The target is a DUF2835 domain-containing protein from a Gammaproteobacteria bacterium.

Target sequence: MANKTYIFALDIDAEAYRRLYAGQVKDVLARATNGQNVRFPASALRCFVSHDGVQGVFEIEVSDDNRLLELRRKNHL

Starting nanobody, numbered sequentially along the chain: EVQLVESGGGVVQPGGSLRLSCAASGSTFSRSHLAWYRQAPGKQRELVALISSRGNTFSADSVKGRFTISRVNAKDTVYLQMNSLRPEDTALYYCYMLKATYGSASDYWGQGTLVTVSS

Structure prediction before any mutation:
């Protein structure tokens, strides 16, 4: 059983993130570098939020049955 | 609509350098994420480097320290500086643009520019 990883960029401004977190939309849809769309809970971004929202390059690791295992920042700050 | 035009490919000897350029037209380049991919014969296409709309970068381990992605928004152009080239870097290199909001995405691919590293 092998975990899967996907890499994507995000540029979510603060207003957009507040709308996501406020419960109107519970998931983020991101386009990974391999062309696939990846959907994950908006709450997973909480530790990456700044006053400007969420920006950067991220890697998501999921199990072979697509359960979220970890979300990591991959870009240099 | 959006067009991506690559240039800078060619034939070089091992240890040489090339700079790839990709000029975008018909888009809001500054809000887009840009990347370079490559595909060698018989292999799957792979990410080489990515630069976000805010300038955050990521590079594949195979090219880290040798290749540098950069962008100049005033010119609507993304670059790939390739140093210390090796035969295994031989591939067709594609420019990629992702115009994304959190709820939708449009992606665009260039036609590719060939890089050949041989003695």
């Amino acid at each position: 059983m092998a975990n899967k990883t996907y890499i994507f960029a995000l540029d979510i401004d603060a207003e957009a993130y507040r709308r996501l977190y406020a419960g109107q939309v519970k998931d983020v849809l991101a386009r990974a570098t391999n062309g696939q769309n990846v959907r994950f809970p908006a709450s997973a971004l909480r530790c990456f939020v700044s006053h400007d929202g969420v920006q950067g390059v991220f890697e998501i690791e999921v199990s072979d049955d697509n359960r979220l295992l970890e979300l990591r920042r991959k870009n240099h700050l | 609509e959006v067009q991506l035009v690559e240039s800078g490919g060619g034939v070089v000897q091992p240890g040489g350098s090339l700079r790839l350029s990709c000029a975008a037209s018909g888009s809001t380049f500054s809000r887009s994420h840009l990347a370079w991919y490559r595909q060698a014969p018989g292999k799957q296409r792979e990410l080489v480097a990515l630069i976000s709309s805010r300038g955050n970068t990521f590079s594949a381990d195979s090219v880290k320290g040798r290749f540098t992605i950069s962008r100049v928004n005033a010119k609507d152009t993304v670059y790939l500086q390739m140093n210390s080239l090796r035969p295994e870097d031989t591939a067709l290199y594609y420019c990629y643009m992702l115009k994304a909001t959190y709820g939708s995405a449009s992606d665009y691919w260039g036609q590719g520019t060939l890089v050949t590293v041989s003695s």

All structures and outcomes here are computed predictions, and none has been tested by experiment.

## Mutant 1: S53->T

Binder S53 lies in CDR2 and has no assignable contacts, because the starting design does not dock reliably. With S53->T, predicted affinity for the target rises sharply.

T53 hydrogen-bonds to target D11 and packs against it. Threonine keeps the hydroxyl and adds a methyl group, which may steady that contact. This mutant becomes the template, the best design so far, on which further replacements are made.

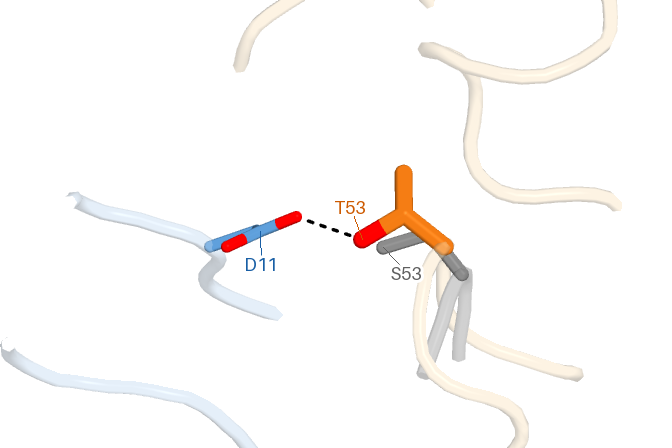
S53->T beside target D11, with the old side chain gray, the new one orange and the target blue. Dashes in these pictures mark polar contacts in a single prediction; the description keeps to bonds found in a majority of the models.

## Mutant 2: Y102->R

In CDR3, binder Y102 rests on target I12, A16 and L20 and shares a backbone hydrogen bond with target L29. According to the prediction, Y102->R makes the binder far worse at holding the target.

No reliable pose remains. A charged side chain probably suits this nonpolar patch poorly.

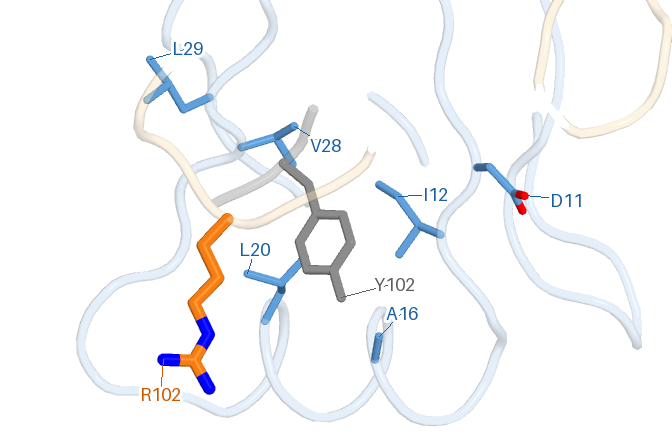
Y102->R laid onto the template's pose, near target I12, A16, L20 and L29.

## Mutant 3: Y102->K

Lysine now replaces the same binder tyrosine, whose ring covers target I12, A16 and L20. The prediction is a large regression from the template.

Again the binder finds no dependable placement. Like arginine, lysine trades a flat ring for a flexible, charged chain, which likely cannot reproduce the packing.

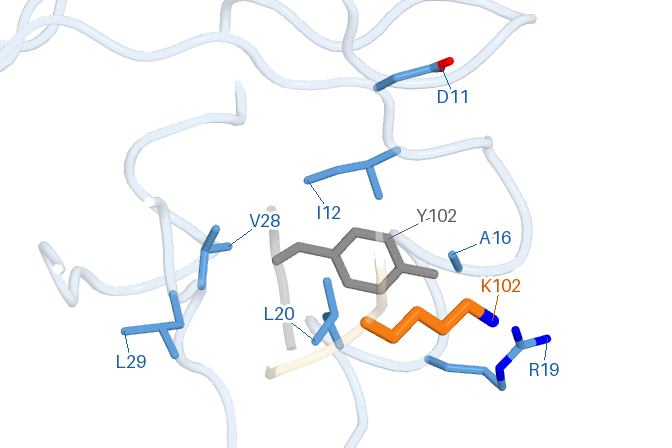
Y102->K laid onto the template's pose, near target I12, A16, R19 and L20.

## Mutant 4: A105->V

Binder A105, in CDR3, lies against target R31. The A105->V mutant is predicted to bind more tightly than the template.

Valine keeps that contact and also reaches target L29, although binder N56 loses its packing with target N75. The extra nonpolar surface plausibly explains the gain. This mutant becomes the template.

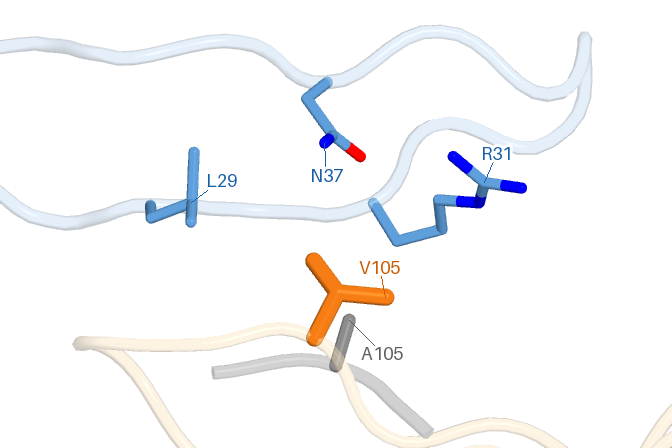
A105->V with target L29, R31 and N37.

## Mutant 5: T101->N

Binder T101, in CDR3, only grazes target L29. Modelled engagement of the target persists essentially unchanged with T101->N.

Asparagine makes no lasting target contact, suggesting that the original touch contributes little. The template keeps threonine.

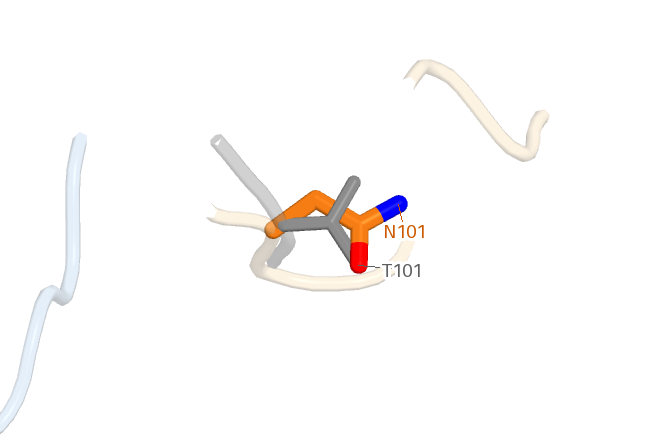
T101->N, with no target residue close enough to draw.

## Mutant 6: A100->P

Binder A100, also in CDR3, makes marginal contact with target D11. The A100->P replacement greatly reduces predicted affinity.

Proline has no steady target contact, but so small a loss does not explain the result. Its ring restricts the backbone and removes an amide hydrogen, which may disturb the loop carrying binder Y102.

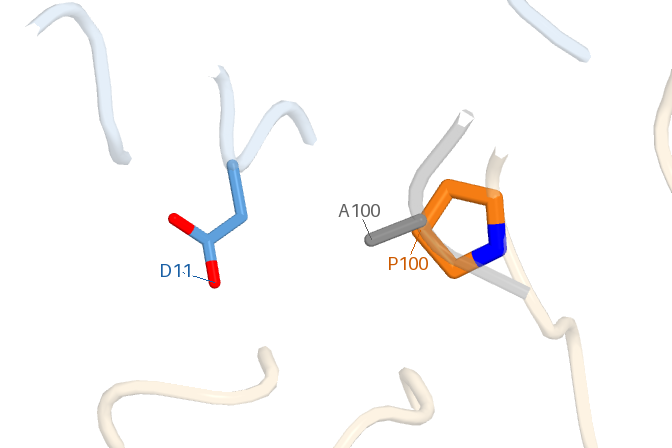
A100->P beside target D11.

## Mutant 7: R54->T/Y102->M

Binder R54, in CDR2, forms a salt bridge with target D11 and packs against target D11 and Q55. Binder Y102 covers the nonpolar patch. With both replaced, predicted affinity falls steeply relative to the template.

The mutant has no trustworthy pose. Losing the charge pair, the ring or both could be responsible.

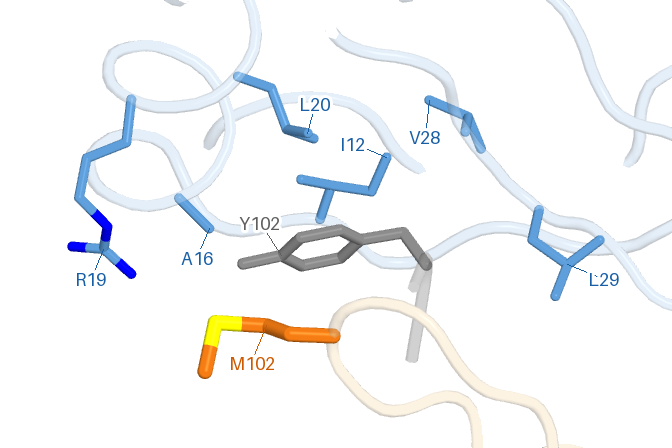
Y102->M laid onto the template's pose, near target I12, A16, L20 and L29.

## Mutant 8: A100->R/Y102->L

In the template, binder A100 brushes target D11, while binder Y102 spans target I12, A16 and L20. According to the prediction, this pair leaves the binder much less able to hold the target.

The pose shifts, with R100 on target I12 and L102 on target A16 alone. Binder H33 gains target D11 and binder N56 gains target L77, but binder R54 loses its packing and salt bridge with D11. Leucine may be too small to stand in for tyrosine, though its effect cannot be separated from the arginine's.

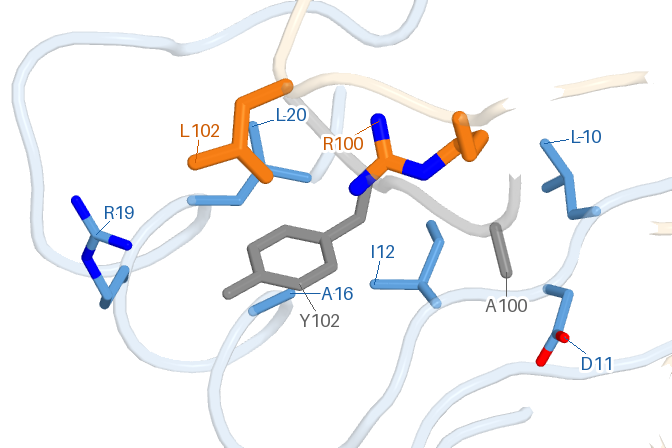
A100->R/Y102->L near target D11, I12, A16 and L20, with the old binder laid onto the new pose.

## Mutant 9: D107->G

Binder D107, in CDR3, forms a salt bridge with target R31. D107->G is a large predicted step back from the template.

The binder no longer docks reliably. Glycine removes the negative charge and loosens the backbone, and either may matter.

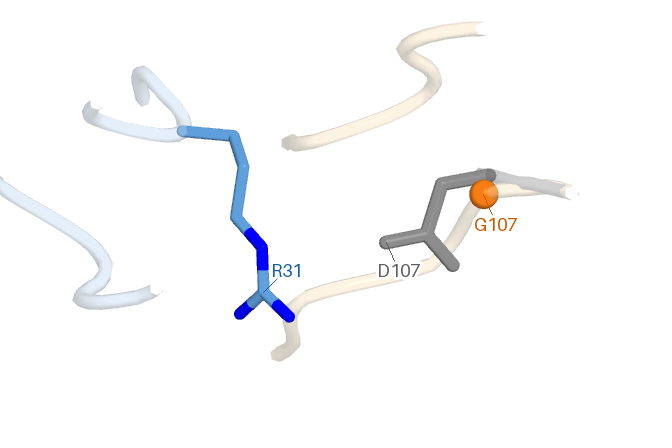
D107->G laid onto the template's pose, beside target R31.

## Mutant 10: H33->M

Binder H33, in CDR1, sits against target A9 and L10. The modelled H33->M complex is less tightly bound than the template's.

Methionine contacts target A9 and D11 in a shifted pose. In the binder framework, Y37 moves its hydrogen bond from the backbone of target T33 to that of A32 and meets target R31, while L47 gains a backbone bond with target T33. Binder R54 loses its salt bridge and packing with target D11, which may outweigh these additions.

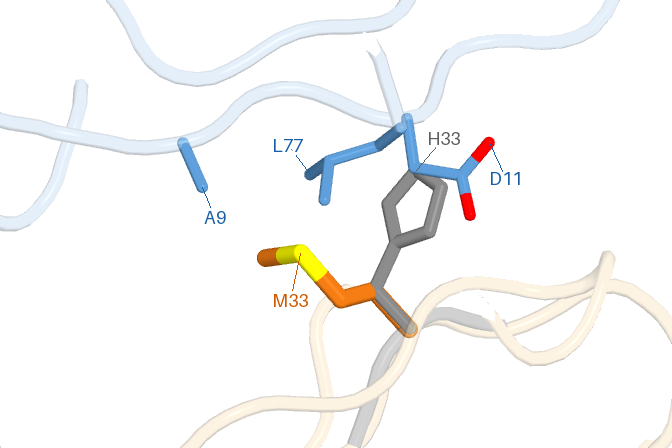
H33->M near target A9, D11 and L77, with the old binder laid onto the new pose.

## Mutant 11: S52->T/G103->Q

Binder S52 in CDR2 lightly touches target A9, as binder G103 in CDR3 does target L29. With both replacements, predicted engagement of the target intensifies.

T52 skims target A9, G56 and V57, and Q103 skims target L20, V25, D27 and L29. These light contacts may add up, but neither replacement can be credited alone. Both enter the template.

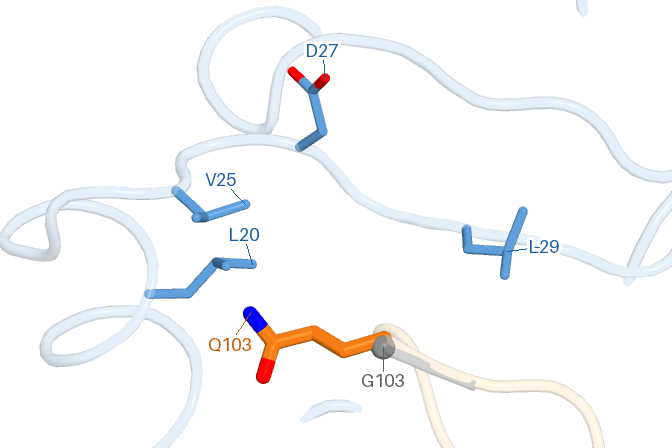
G103->Q with target L20, V25, D27 and L29.

## Mutant 12: D107->G

This replacement recurs on the updated template, where binder D107 still pairs with target R31. It reduces predicted affinity.

This time a pose survives, with glycine just grazing R31. The penalty is smaller than before, perhaps because binder T52 and Q103 together help hold the complex, but the salt bridge still appears valuable.

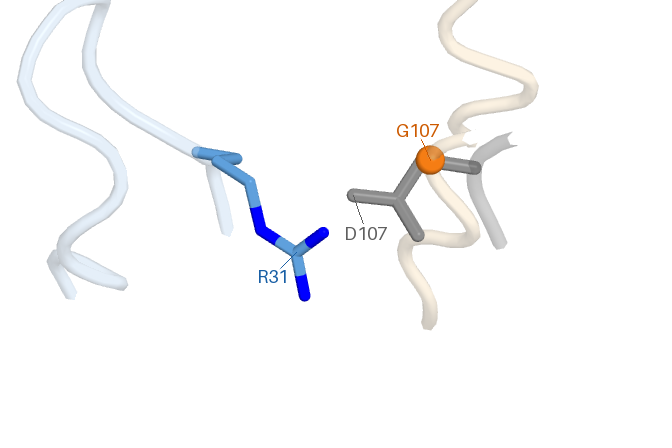
D107->G beside target R31.

## Mutant 13: N56->S

In the current template, binder N56 of CDR2 again packs against target N75. For N56->S, predicted affinity stays about level.

Serine makes the same contact, so a smaller polar residue seems sufficient. The template keeps asparagine.

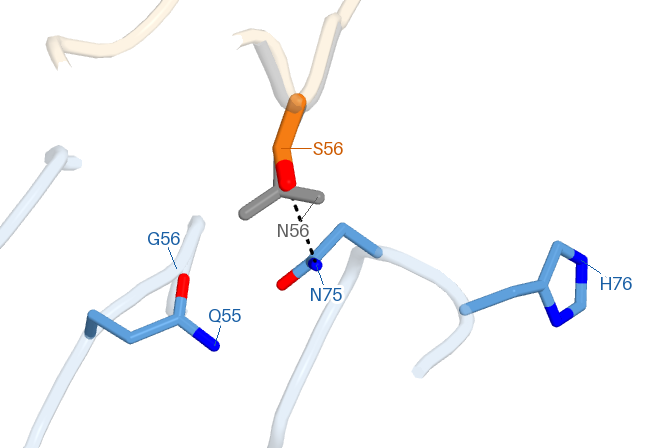
N56->S with target Q55, G56, N75 and H76.

## Mutant 14: T101->N

Binder T101 still makes only glancing contact with target L29. According to the prediction, T101->N leaves the binder about as good at holding the target.

Asparagine now retains that touch, and binder T57 gains a backbone hydrogen bond with target H76. The added bond brings no evident benefit, and the template stands.

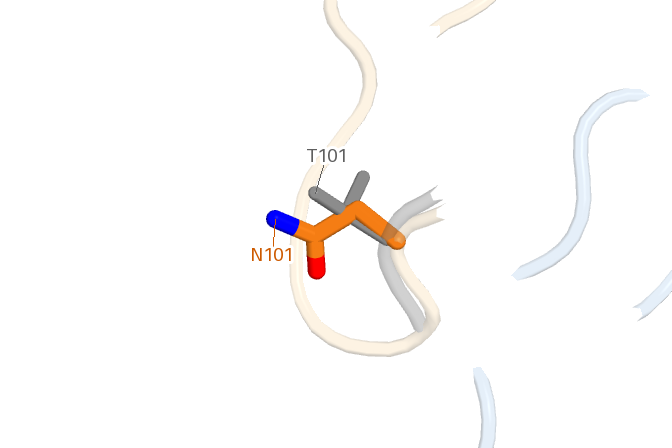
T101->N, with no target residue within drawing distance.

## Mutant 15: T52->L/S104->I

Binder T52 brushes target A9, G56 and V57, and binder S104 in CDR3 brushes target L29. The prediction shows no real change from the template.

L52 packs more fully on target G56 and V57, while I104 remains peripheral. Binder L47 gains target L77, and binder F58 trades target I7 for N75 and L77. Binder H33 and Y37 lose packing with target L10 and T33, respectively. Gains and losses may cancel, and neither replacement is kept.

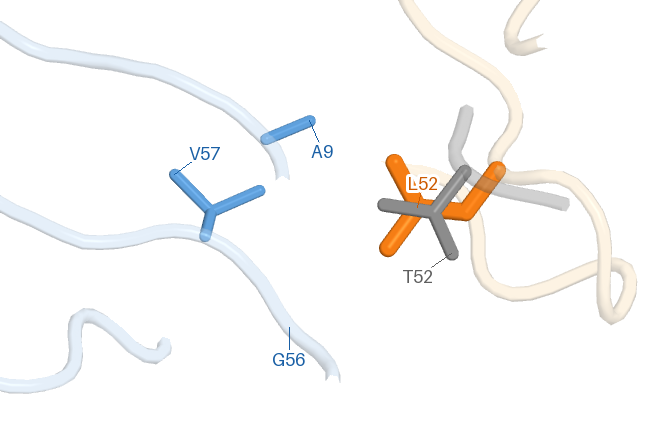
T52->L with target A9, G56 and V57.

## Mutant 16: H33->I

Isoleucine replaces binder H33, which contacts target A9 and L10. This mutant is expected to bind far less tightly than the template.

I33 retains only A9. Binder Y37 and R54 lose packing with target T33 and D11, respectively, despite new contacts from binder T53, Y102 and V105. Methionine and isoleucine both lose target L10 and disturb binder R54, suggesting that histidine's flat, polar ring fits better than an aliphatic chain.

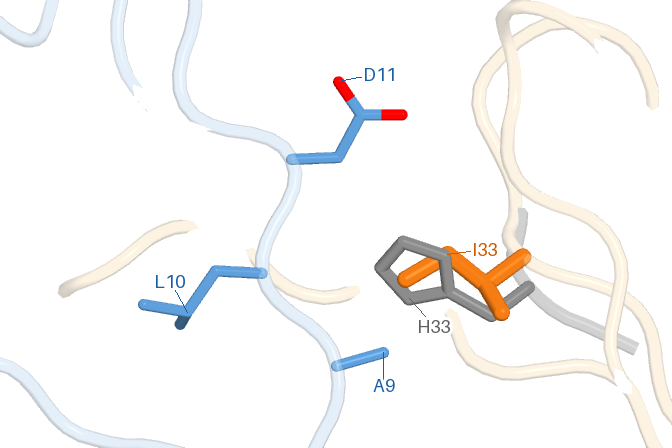
H33->I with target A9, L10 and D11.

## Mutant 17: T53->S/S104->N

Binder T53 hydrogen-bonds to and packs against target D11, while binder S104 scarcely reaches target L29. Predicted engagement wanes with this pair.

S53 keeps the hydrogen bond but loses the packing, N104 stays marginal, and binder H33 loses target L10. This fits the role for threonine's methyl suggested by the first mutant, although N104 may contribute.

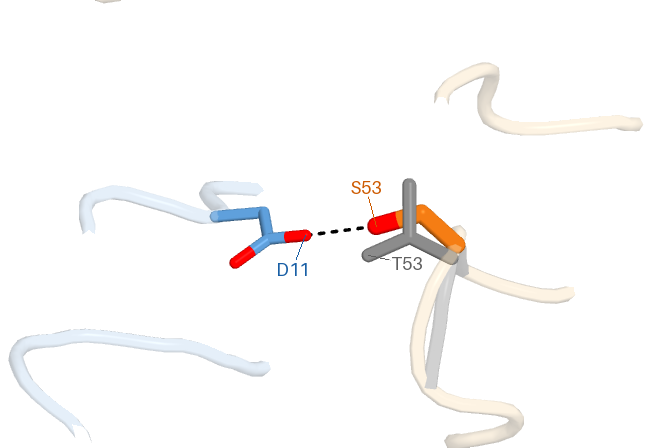
T53->S beside target D11.

## Mutant 18: Y96->H

Binder Y96, at the base of CDR3, makes faint contact with target R31. The Y96->H replacement is roughly neutral for predicted affinity.

Histidine has no persistent target contact, so the tyrosine's touch seems dispensable. The template is unchanged.

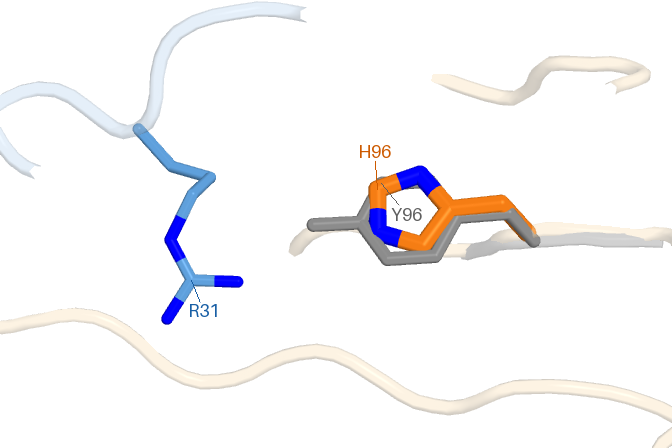
Y96->H near target R31.

## Mutant 19: Y96->R

Arginine replaces the same binder tyrosine at the edge of target R31. For Y96->R, predicted affinity falls relative to the template.

R96 brings a positive charge close to target R31, while binder V105 gains contacts with target A30 and N37. Since histidine is tolerated here, repulsion is a likelier cause than loss of the tyrosine's contact.

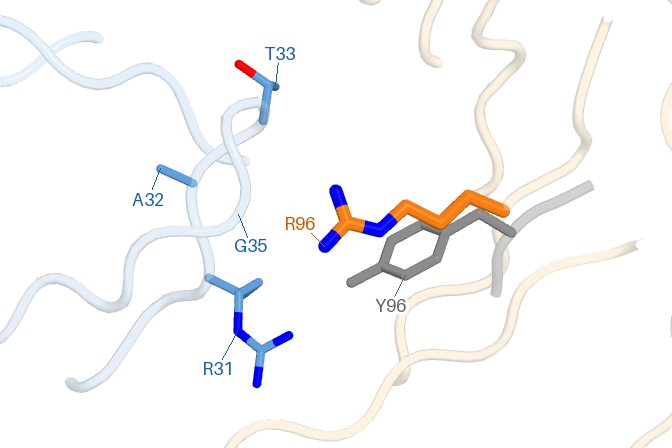
Y96->R with target R31, A32, T33 and G35.

## What the predictions favor

The best design is mutant 11, which carries S52->T/S53->T/G103->Q/A105->V and is predicted to bind far better than the starting nanobody.

Its sequence: EVQLVESGGGVVQPGGSLRLSCAASGSTFSRSHLAWYRQAPGKQRELVALITTRGNTFSADSVKGRFTISRVNAKDTVYLQMNSLRPEDTALYYCYMLKATYQSVSDYWGQGTLVTVSS

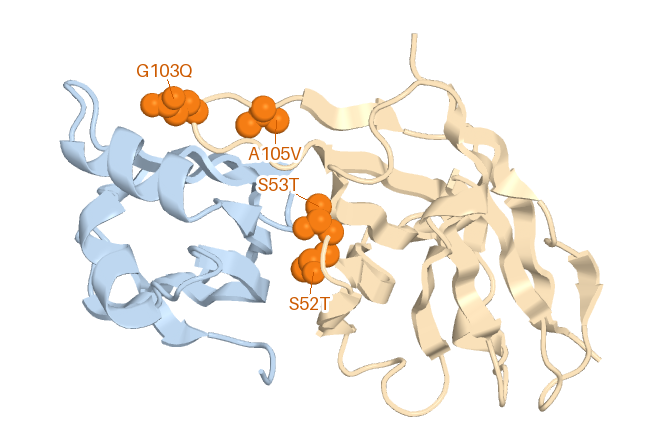
The whole final complex, with the target pale blue, the binder pale orange and side chains that differ from the start as orange spheres.

Around target D11, the predictions favor threonine at binder position 53 for hydrogen bonding and packing, alongside the salt bridge from binder R54. Histidine at binder 33 suits target A9 and L10. The nonpolar patch of target I12, A16 and L20 favors tyrosine at binder 102. Target R31 is best served by aspartate at binder 107 and valine at binder 105, which also reaches target L29.

Threonine at binder 52 and glutamine at binder 103 are favored as a pair. Binder Y37, L47, F58 and L98 add further packing, but no mutant tests them. Binder positions 56 and 101 tolerate the small polar alternatives tried.

The predictions disfavor positive charge at binder 96 or 102, methionine or isoleucine at 33, proline at 100 and glycine at 107. They favor modest additions of contact surface that preserve the tyrosine's packing and the salt bridges to target D11 and R31.